Interviewer: The target is the N-terminal domain of glutathione S-transferase Y-2 from Pichia kudriavzevii: TFATVYIKPHTPRGDWLASLGQYVGLEIKTVDYKSAEASKFEELFPLKRVPALVTPNGFQLTELIAIVEYIVAKGSKPE

The starting nanobody, numbered straight along its chain, is: QVQLVESGGGLVQAGGSLRLSCAVSGRISNIILAGWFRQAPGKEREFVATILWRNDSALYADSVKGRFTISRDTAKNMVFLQMNSLKIEDTALYYCAVLRLGRDPGRPGREADFYWGQGTQVTVSS

Predicted structure:
Amino acid sequence: TFATVYIKPHTPRGDWLASLGQYVGLEIKTVDYKSAEASKFEELFPLKRVPALVTPNGFQLTELIAIVEYIVAKGSKPE
Amino acid sequence: QVQLVESGGGLVQAGGSLRLSCAVSGRISNIILAGWFRQAPGKEREFVATILWRNDSALYADSVKGRFTISRDTAKNMVFLQMNSLKIEDTALYYCAVLRLGRDPGRPGREADFYWGQGTQVTVSS
Repeated sequence: TFATVYIKPHTPRGDWLASLGQYVGLEIKTVDYKSAEASKFEELFPLKRVPALVTPNGFQLTELIAIVEYIVAKGSKPE
Repeated sequence: QVQLVESGGGLVQAGGSLRLSCAVSGRISNIILAGWFRQAPGKEREFVATILWRNDSALYADSVKGRFTISRDTAKNMVFLQMNSLKIEDTALYYCAVLRLGRDPGRPGREADFYWGQGTQVTVSS
């Protein structure tokens, strides 16, 4: 898994980040920010805002546009 | 700033087909993704399909794979959803959506904006 993104499900902002990852060749795991799987969310992101991205090595990124740009930059060059 | 107008919904018998259209207008530069979502009565809105604006790469919800096809016409700024082999559970209000990511000349940084249409009703009867 390239990164985990905490999201609010059933919104374009949340649901489309995994789709964007797939289109650029990155495995993005999405987690409902209110689910039991999101137990670390509030510790990792004190402002409690979604979407919020974390990588396996602990890199954290917030704000939708930054996350979109990060995923695109790390993915395949679609040129 | 971006307007989305869906059409093509209606009443159809199970097993039938419908083609939804979505006209995209306004500030249409730098659209990255287009897609369809749906909301059945008493349920939350759910993902149906998405397509990359620059090519034909598409992703579908498992419940519609093999039956629905998303497409787009970048010259006319249209998004389509061909729905075949319709089931009663496909009954829902269908929303077109786009993600725009661009740089505006008078603003620092980039913007990511999501836009929704008002929806078009699809009703599948037995």

Designer: Every structure and every effect on binding discussed here is computed, not measured.

Interviewer: What does S57->H + A112->L do in the first round?

Designer: It is predicted to diminish binding. Neither the start nor this variant, edited in CDR2 and CDR3, has a reliable placement on the target, so contacts can't explain it. The start remains our baseline.

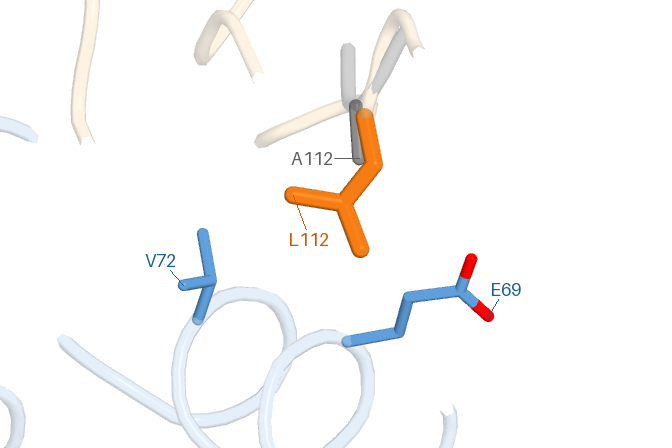
A112->L near the target's E69 and V72, with the old side chain gray, the new one orange and target residues blue. In every panel, a dashed line is a polar contact in that particular model; the text goes by what most predictions agree on, which may be fewer bonds.

Interviewer: What about E111->R?

Designer: Computed binding goes down. This reverses a charge in CDR3, but the binding position stays uncertain, so I can't name a partner for either side chain.

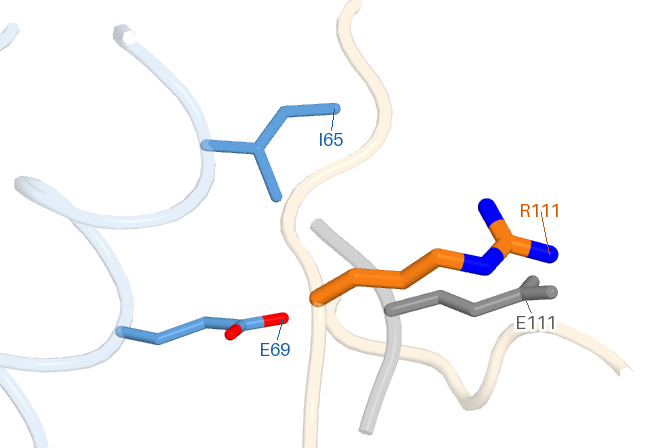
E111->R near the target's I65 and E69, with the old binder laid onto the new pose.

Interviewer: And L52->D + R54->L, in CDR2?

Designer: Predicted binding is reduced. The loop gains an acid and loses a base, and a leucine effectively moves along it, yet no dependable pose emerges.

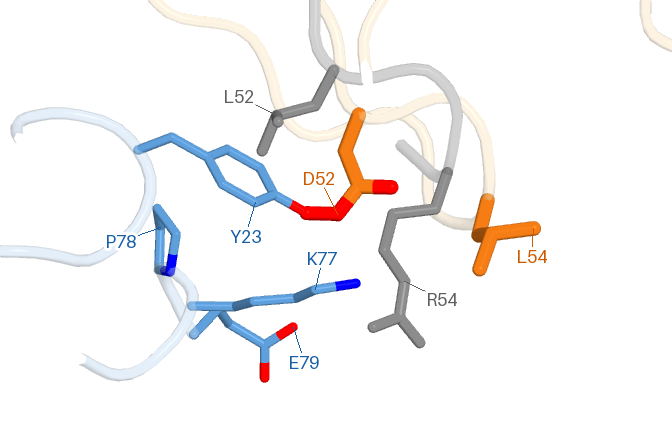
L52->D + R54->L with the target's Y23, K77, P78 and E79.

Interviewer: How does F114->L fare?

Designer: It is predicted to diminish binding. A smaller hydrophobic side chain replaces the CDR3 ring, and the nanobody's placement is still unresolved.

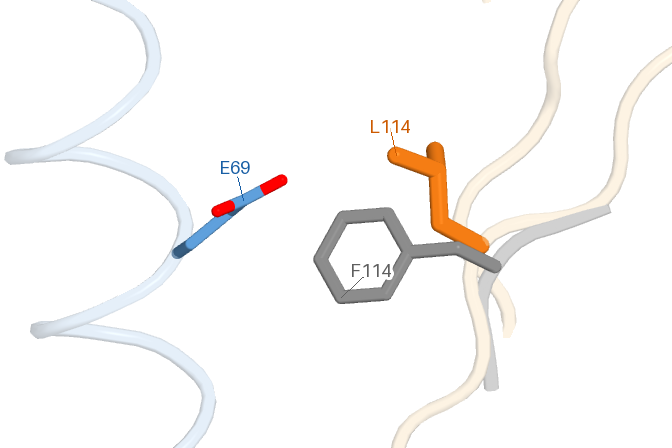
F114->L near the target's E69, with the old binder laid onto the new pose.

Interviewer: Next is S57->L + A58->L + V98->M.

Designer: Computed binding goes down. Larger hydrophobic residues in CDR2 and CDR3 yield no trustworthy interface to interpret. The baseline is still the starting sequence.

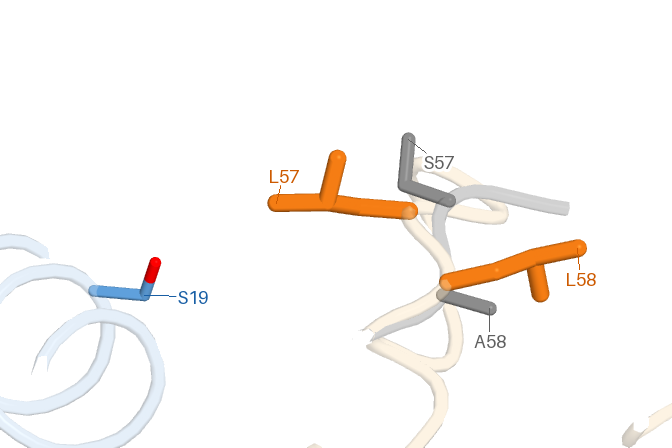
S57->L + A58->L near the target's S19, with the old binder laid onto the new pose.

Interviewer: What happens with L33->M + L52->F + F114->E?

Designer: Predicted binding is greatly improved, and a credible pose appears. In CDR1, M33 rests against the target's W16. In CDR2, F52 lies against the target's L20 and Y23, a hydrophobic helix surface that suits a ring. In CDR3, E114 meets the target's P12 and R13 and hydrogen bonds to the R13 backbone. No edit can take the credit alone, and all three enter the new baseline.

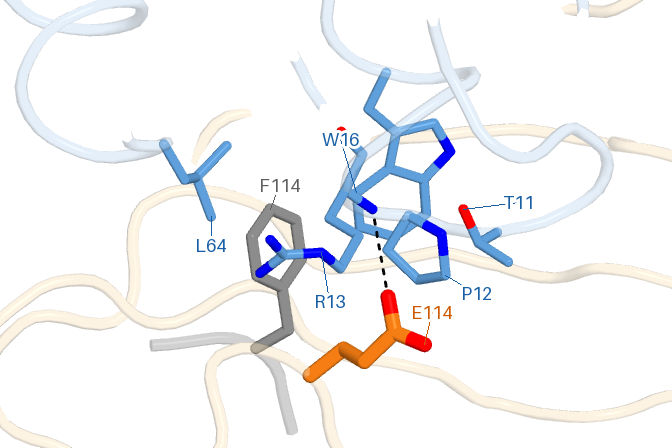
F114->E with the target's T11, P12, R13, W16 and L64.

Interviewer: On that baseline, what about T50->V + L59->P + L99->I?

Designer: Computed binding goes down sharply, and the pose becomes unreliable. In the baseline, T50 touches the target's W16, L59 its S19 and Q22, and L99 its P12, R13 and W16. Valine removes a hydroxyl, proline constrains the backbone, and isoleucine shifts a branch. Any of these could spoil the fit.

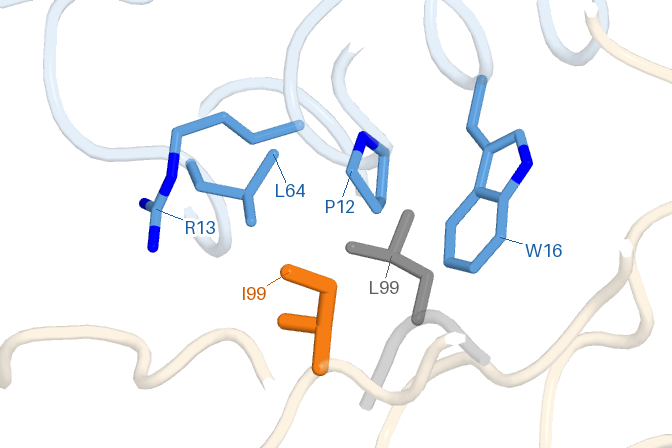
L99->I with the target's P12, R13, W16 and L64.

Interviewer: Suppose E111->R returns in this background?

Designer: Predicted binding is reduced here too. E111 has no consistent partner, and arginine only grazes the target's I65. Meanwhile the binder's I32 loses the target's V68, and its L99 loses the target's R13. The edit seems to give up packing for little in return.

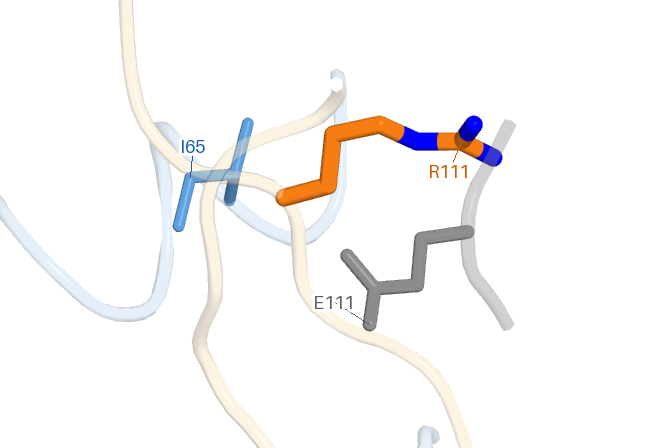
E111->R beside the target's I65, with the old binder laid onto the new pose.

Interviewer: And G102->V, also in CDR3?

Designer: It is predicted to diminish binding severely. Glycine and valine both just brush the target's I65, while the binder's I32 again leaves the target's V68. Glycine allows backbone shapes that valine resists, so the loop may need that freedom.

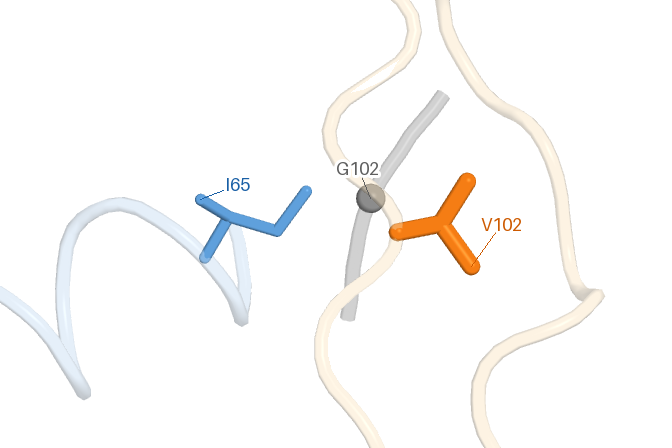
G102->V beside the target's I65.

Interviewer: What does R110->W + E114->N give?

Designer: A large reduction in predicted binding. W110 reaches the target's I65, where R110 has no stable contact. N114 keeps the packing on the target's P12 and R13 and the backbone hydrogen bond, but the binder's I32 loses the target's V68. Tryptophan's bulk or the altered charges could be responsible. A new contact alone doesn't make a better design.

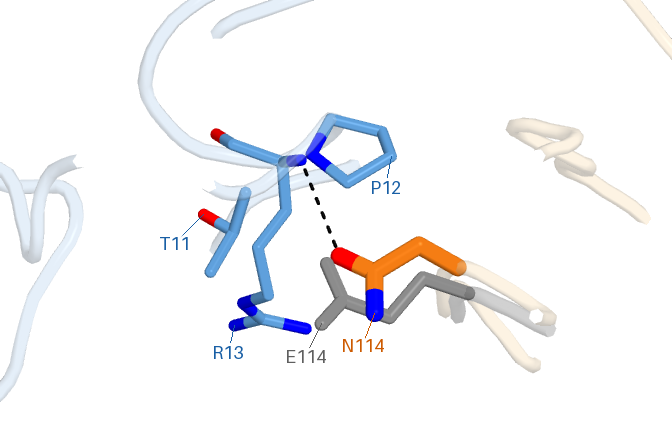
E114->N with the target's T11, P12 and R13.

Interviewer: How about F52->A + L101->G?

Designer: Computed binding goes down steeply, leaving no reliable pose. These edits strip away the ring lying on the target's L20 and Y23, and the CDR3 leucine covering its L64, I65 and V68. Lost hydrophobic packing is the likely cause, though I can't divide it between the sites.

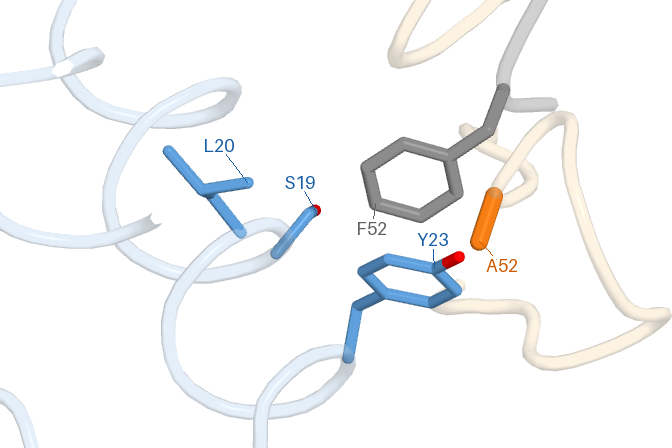
F52->A with the target's S19, L20 and Y23.

Interviewer: Then G35->S + L101->V + D113->E?

Designer: Predicted binding is greatly reduced, and placement is again uncertain. Serine adds bulk where the binder's G35 skims the target's W16. Valine may be too short for the target's L64, I65 and V68. Glutamate keeps the charge of D113, which forms a salt bridge with the target's R13, but changes its reach. Even modest edits can be costly together.

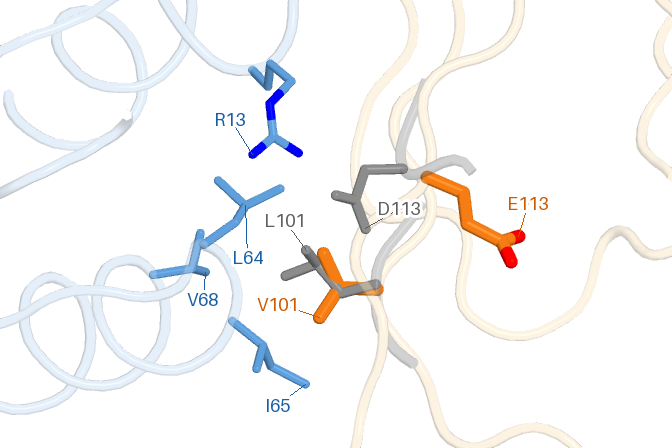
L101->V + D113->E laid onto the earlier pose, with the target's R13, L64, I65 and V68.

Interviewer: What comes of I32->T + F52->A + S57->P?

Designer: They are predicted to diminish binding heavily, with no convincing pose left. Threonine puts a polar group where I32 meets the target's V68, alanine removes the ring from the target's L20 and Y23, and proline stiffens CDR2 where S57 touches that tyrosine. F52->A recurs here, but again with other edits, so its own cost is unknown.

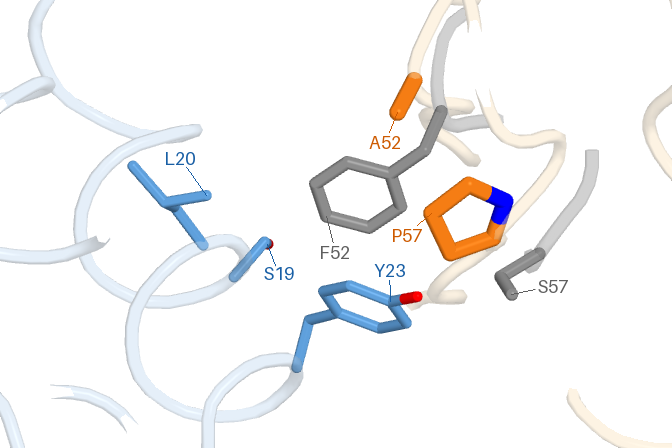
F52->A + S57->P with the target's S19, L20 and Y23.

Interviewer: And N55->D + S57->K + D113->A?

Designer: Predicted binding is essentially unchanged. In CDR2, D55 keeps asparagine's hydrogen bond and packing with the target's Y23 and adds a salt bridge to its K77. K57 touches that tyrosine as serine does. A113 gives up the bridge to the target's R13, while the binder's R110 gains one with the target's E69. The binder's I32 and L99 also lose the target's V68 and R13, respectively. Gains and losses may cancel, and the baseline stays.

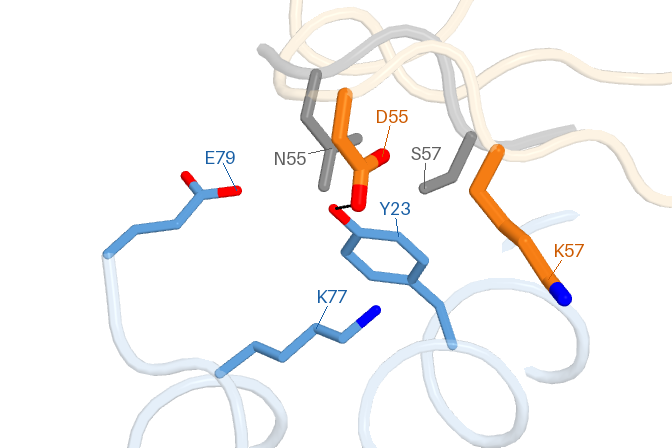
N55->D + S57->K with the target's Y23, K77 and E79.

Interviewer: What about T50->I + V98->M + E114->F?

Designer: Computed binding goes down a long way, and the pose is no longer dependable. Both T50, which rests on the target's W16, and V98, which grazes it, grow larger and may crowd it. Restoring F114 removes a side chain able to hydrogen bond with the target's R13 backbone. That fits a role for glutamate there without isolating it.

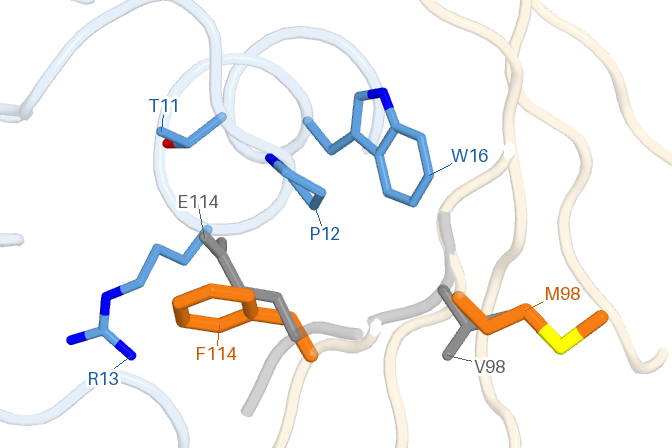
E114->F + V98->M laid onto the earlier pose, with the target's T11, P12, R13 and W16.

Interviewer: How does A34->M + N55->D compare?

Designer: The pair is predicted to boost binding and joins the baseline. M34 in CDR1 only skims the target's W16, as alanine does. D55 keeps the hydrogen bond and packing with the target's Y23, this time without a salt bridge to its K77. These contacts hardly change, so they don't explain the gain or show which edit supplies it.

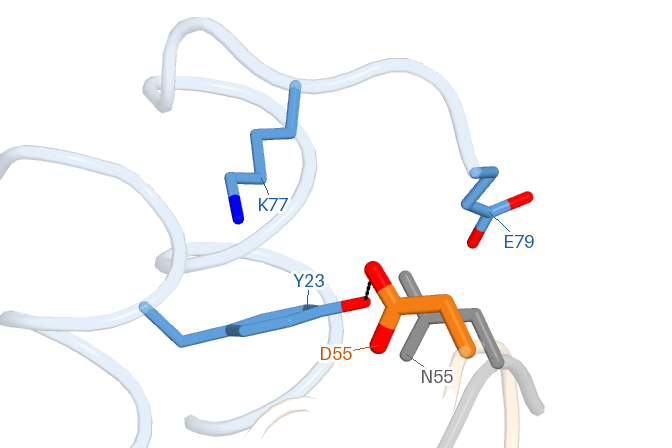
N55->D with the target's Y23, K77 and E79.

Interviewer: From there, what does I32->F do?

Designer: Predicted binding is improved, so F32 is carried forward. Isoleucine touches the target's V68, while phenylalanine reaches its L20 as well. The larger ring plausibly spans the hydrophobic surface between two helices. The gain comes even though the binder's F52 loses the target's S19, and both L99's packing and D113's salt bridge with the target's R13 disappear.

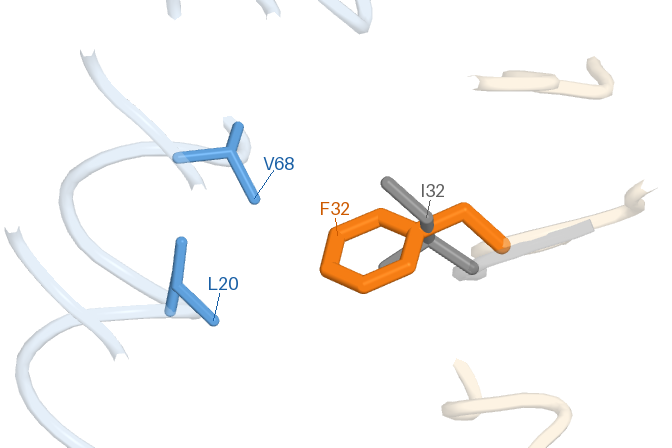
I32->F with the target's L20 and V68.

Interviewer: And F52->W?

Designer: Computed binding goes down. Tryptophan covers the target's L20 and Y23 just as phenylalanine does. The binder's L99 regains the target's R13, but D55 stops packing against the target's Y23. The bigger ring may disturb its CDR2 neighbors, so F52 stays.

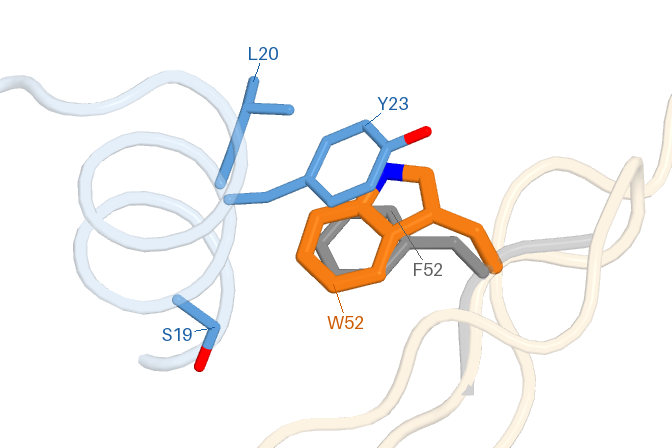
F52->W with the target's S19, L20 and Y23.

Interviewer: What is the effect of M33->E + L99->Y + E111->V?

Designer: Predicted binding is drastically reduced, and no reliable pose survives. In the baseline, M33 and L99 both rest on the target's W16, and E111 now touches its I65. A charge and a bulky ring beside that tryptophan are plausible problems, though shortening residue 111 could also contribute.

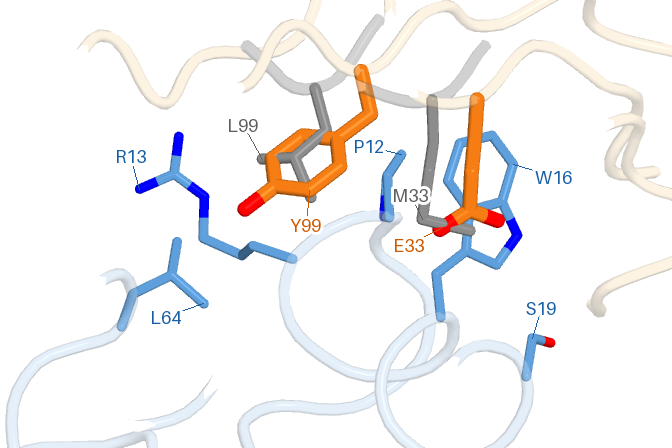
L99->Y + M33->E with the target's P12, R13, W16, S19 and L64.

Interviewer: Which design comes out best overall?

Designer: The one carrying I32->F + L33->M + A34->M + L52->F + N55->D + F114->E. Its predicted binding is greatly improved over the start, with moderate confidence in the interface.

Its sequence is: QVQLVESGGGLVQAGGSLRLSCAVSGRISNIFMMGWFRQAPGKEREFVATIFWRDDSALYADSVKGRFTISRDTAKNMVFLQMNSLKIEDTALYYCAVLRLGRDPGRPGREADEYWGQGTQVTVSS

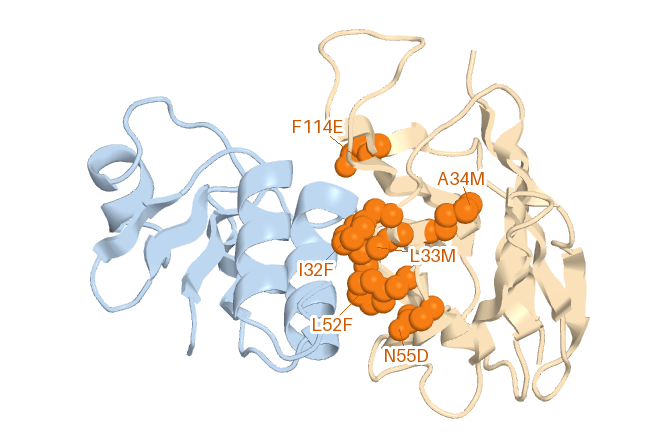
The whole final complex, with the target pale blue, the binder pale orange and side chains that differ from the start as orange spheres.

Interviewer: So what does this target want from a binder?

Designer: The predictions favor close, mostly hydrophobic packing around the target's W16, supplied by the binder's M33, T50 and L99 and framework residues F37 and F47. They favor phenylalanine at binder position 32, spanning the target's L20 and V68, and at 52, against its L20 and Y23. The binder's L101 covers the target's L64 and V68, L59 its S19 and Q22, and E111 touches its I65.

Polar contacts complete the modelled fit. The binder's R54 and D55 hydrogen bond to the target's Y23, with S57 alongside. E114 hydrogen bonds to the target's R13 backbone and, like the framework's W116, rests on its P12. The framework's E44 and R45 engage the target's H10.

The clearest things to avoid in the binder are valine at 102, arginine at 111 and tryptophan at 52, each predicted to diminish binding on its own. The predictions also disfavor shrinking F52 or L101, putting proline in CDR2, and adding charge or bulk at binder positions 33, 50 and 99, though that evidence comes only from combined edits.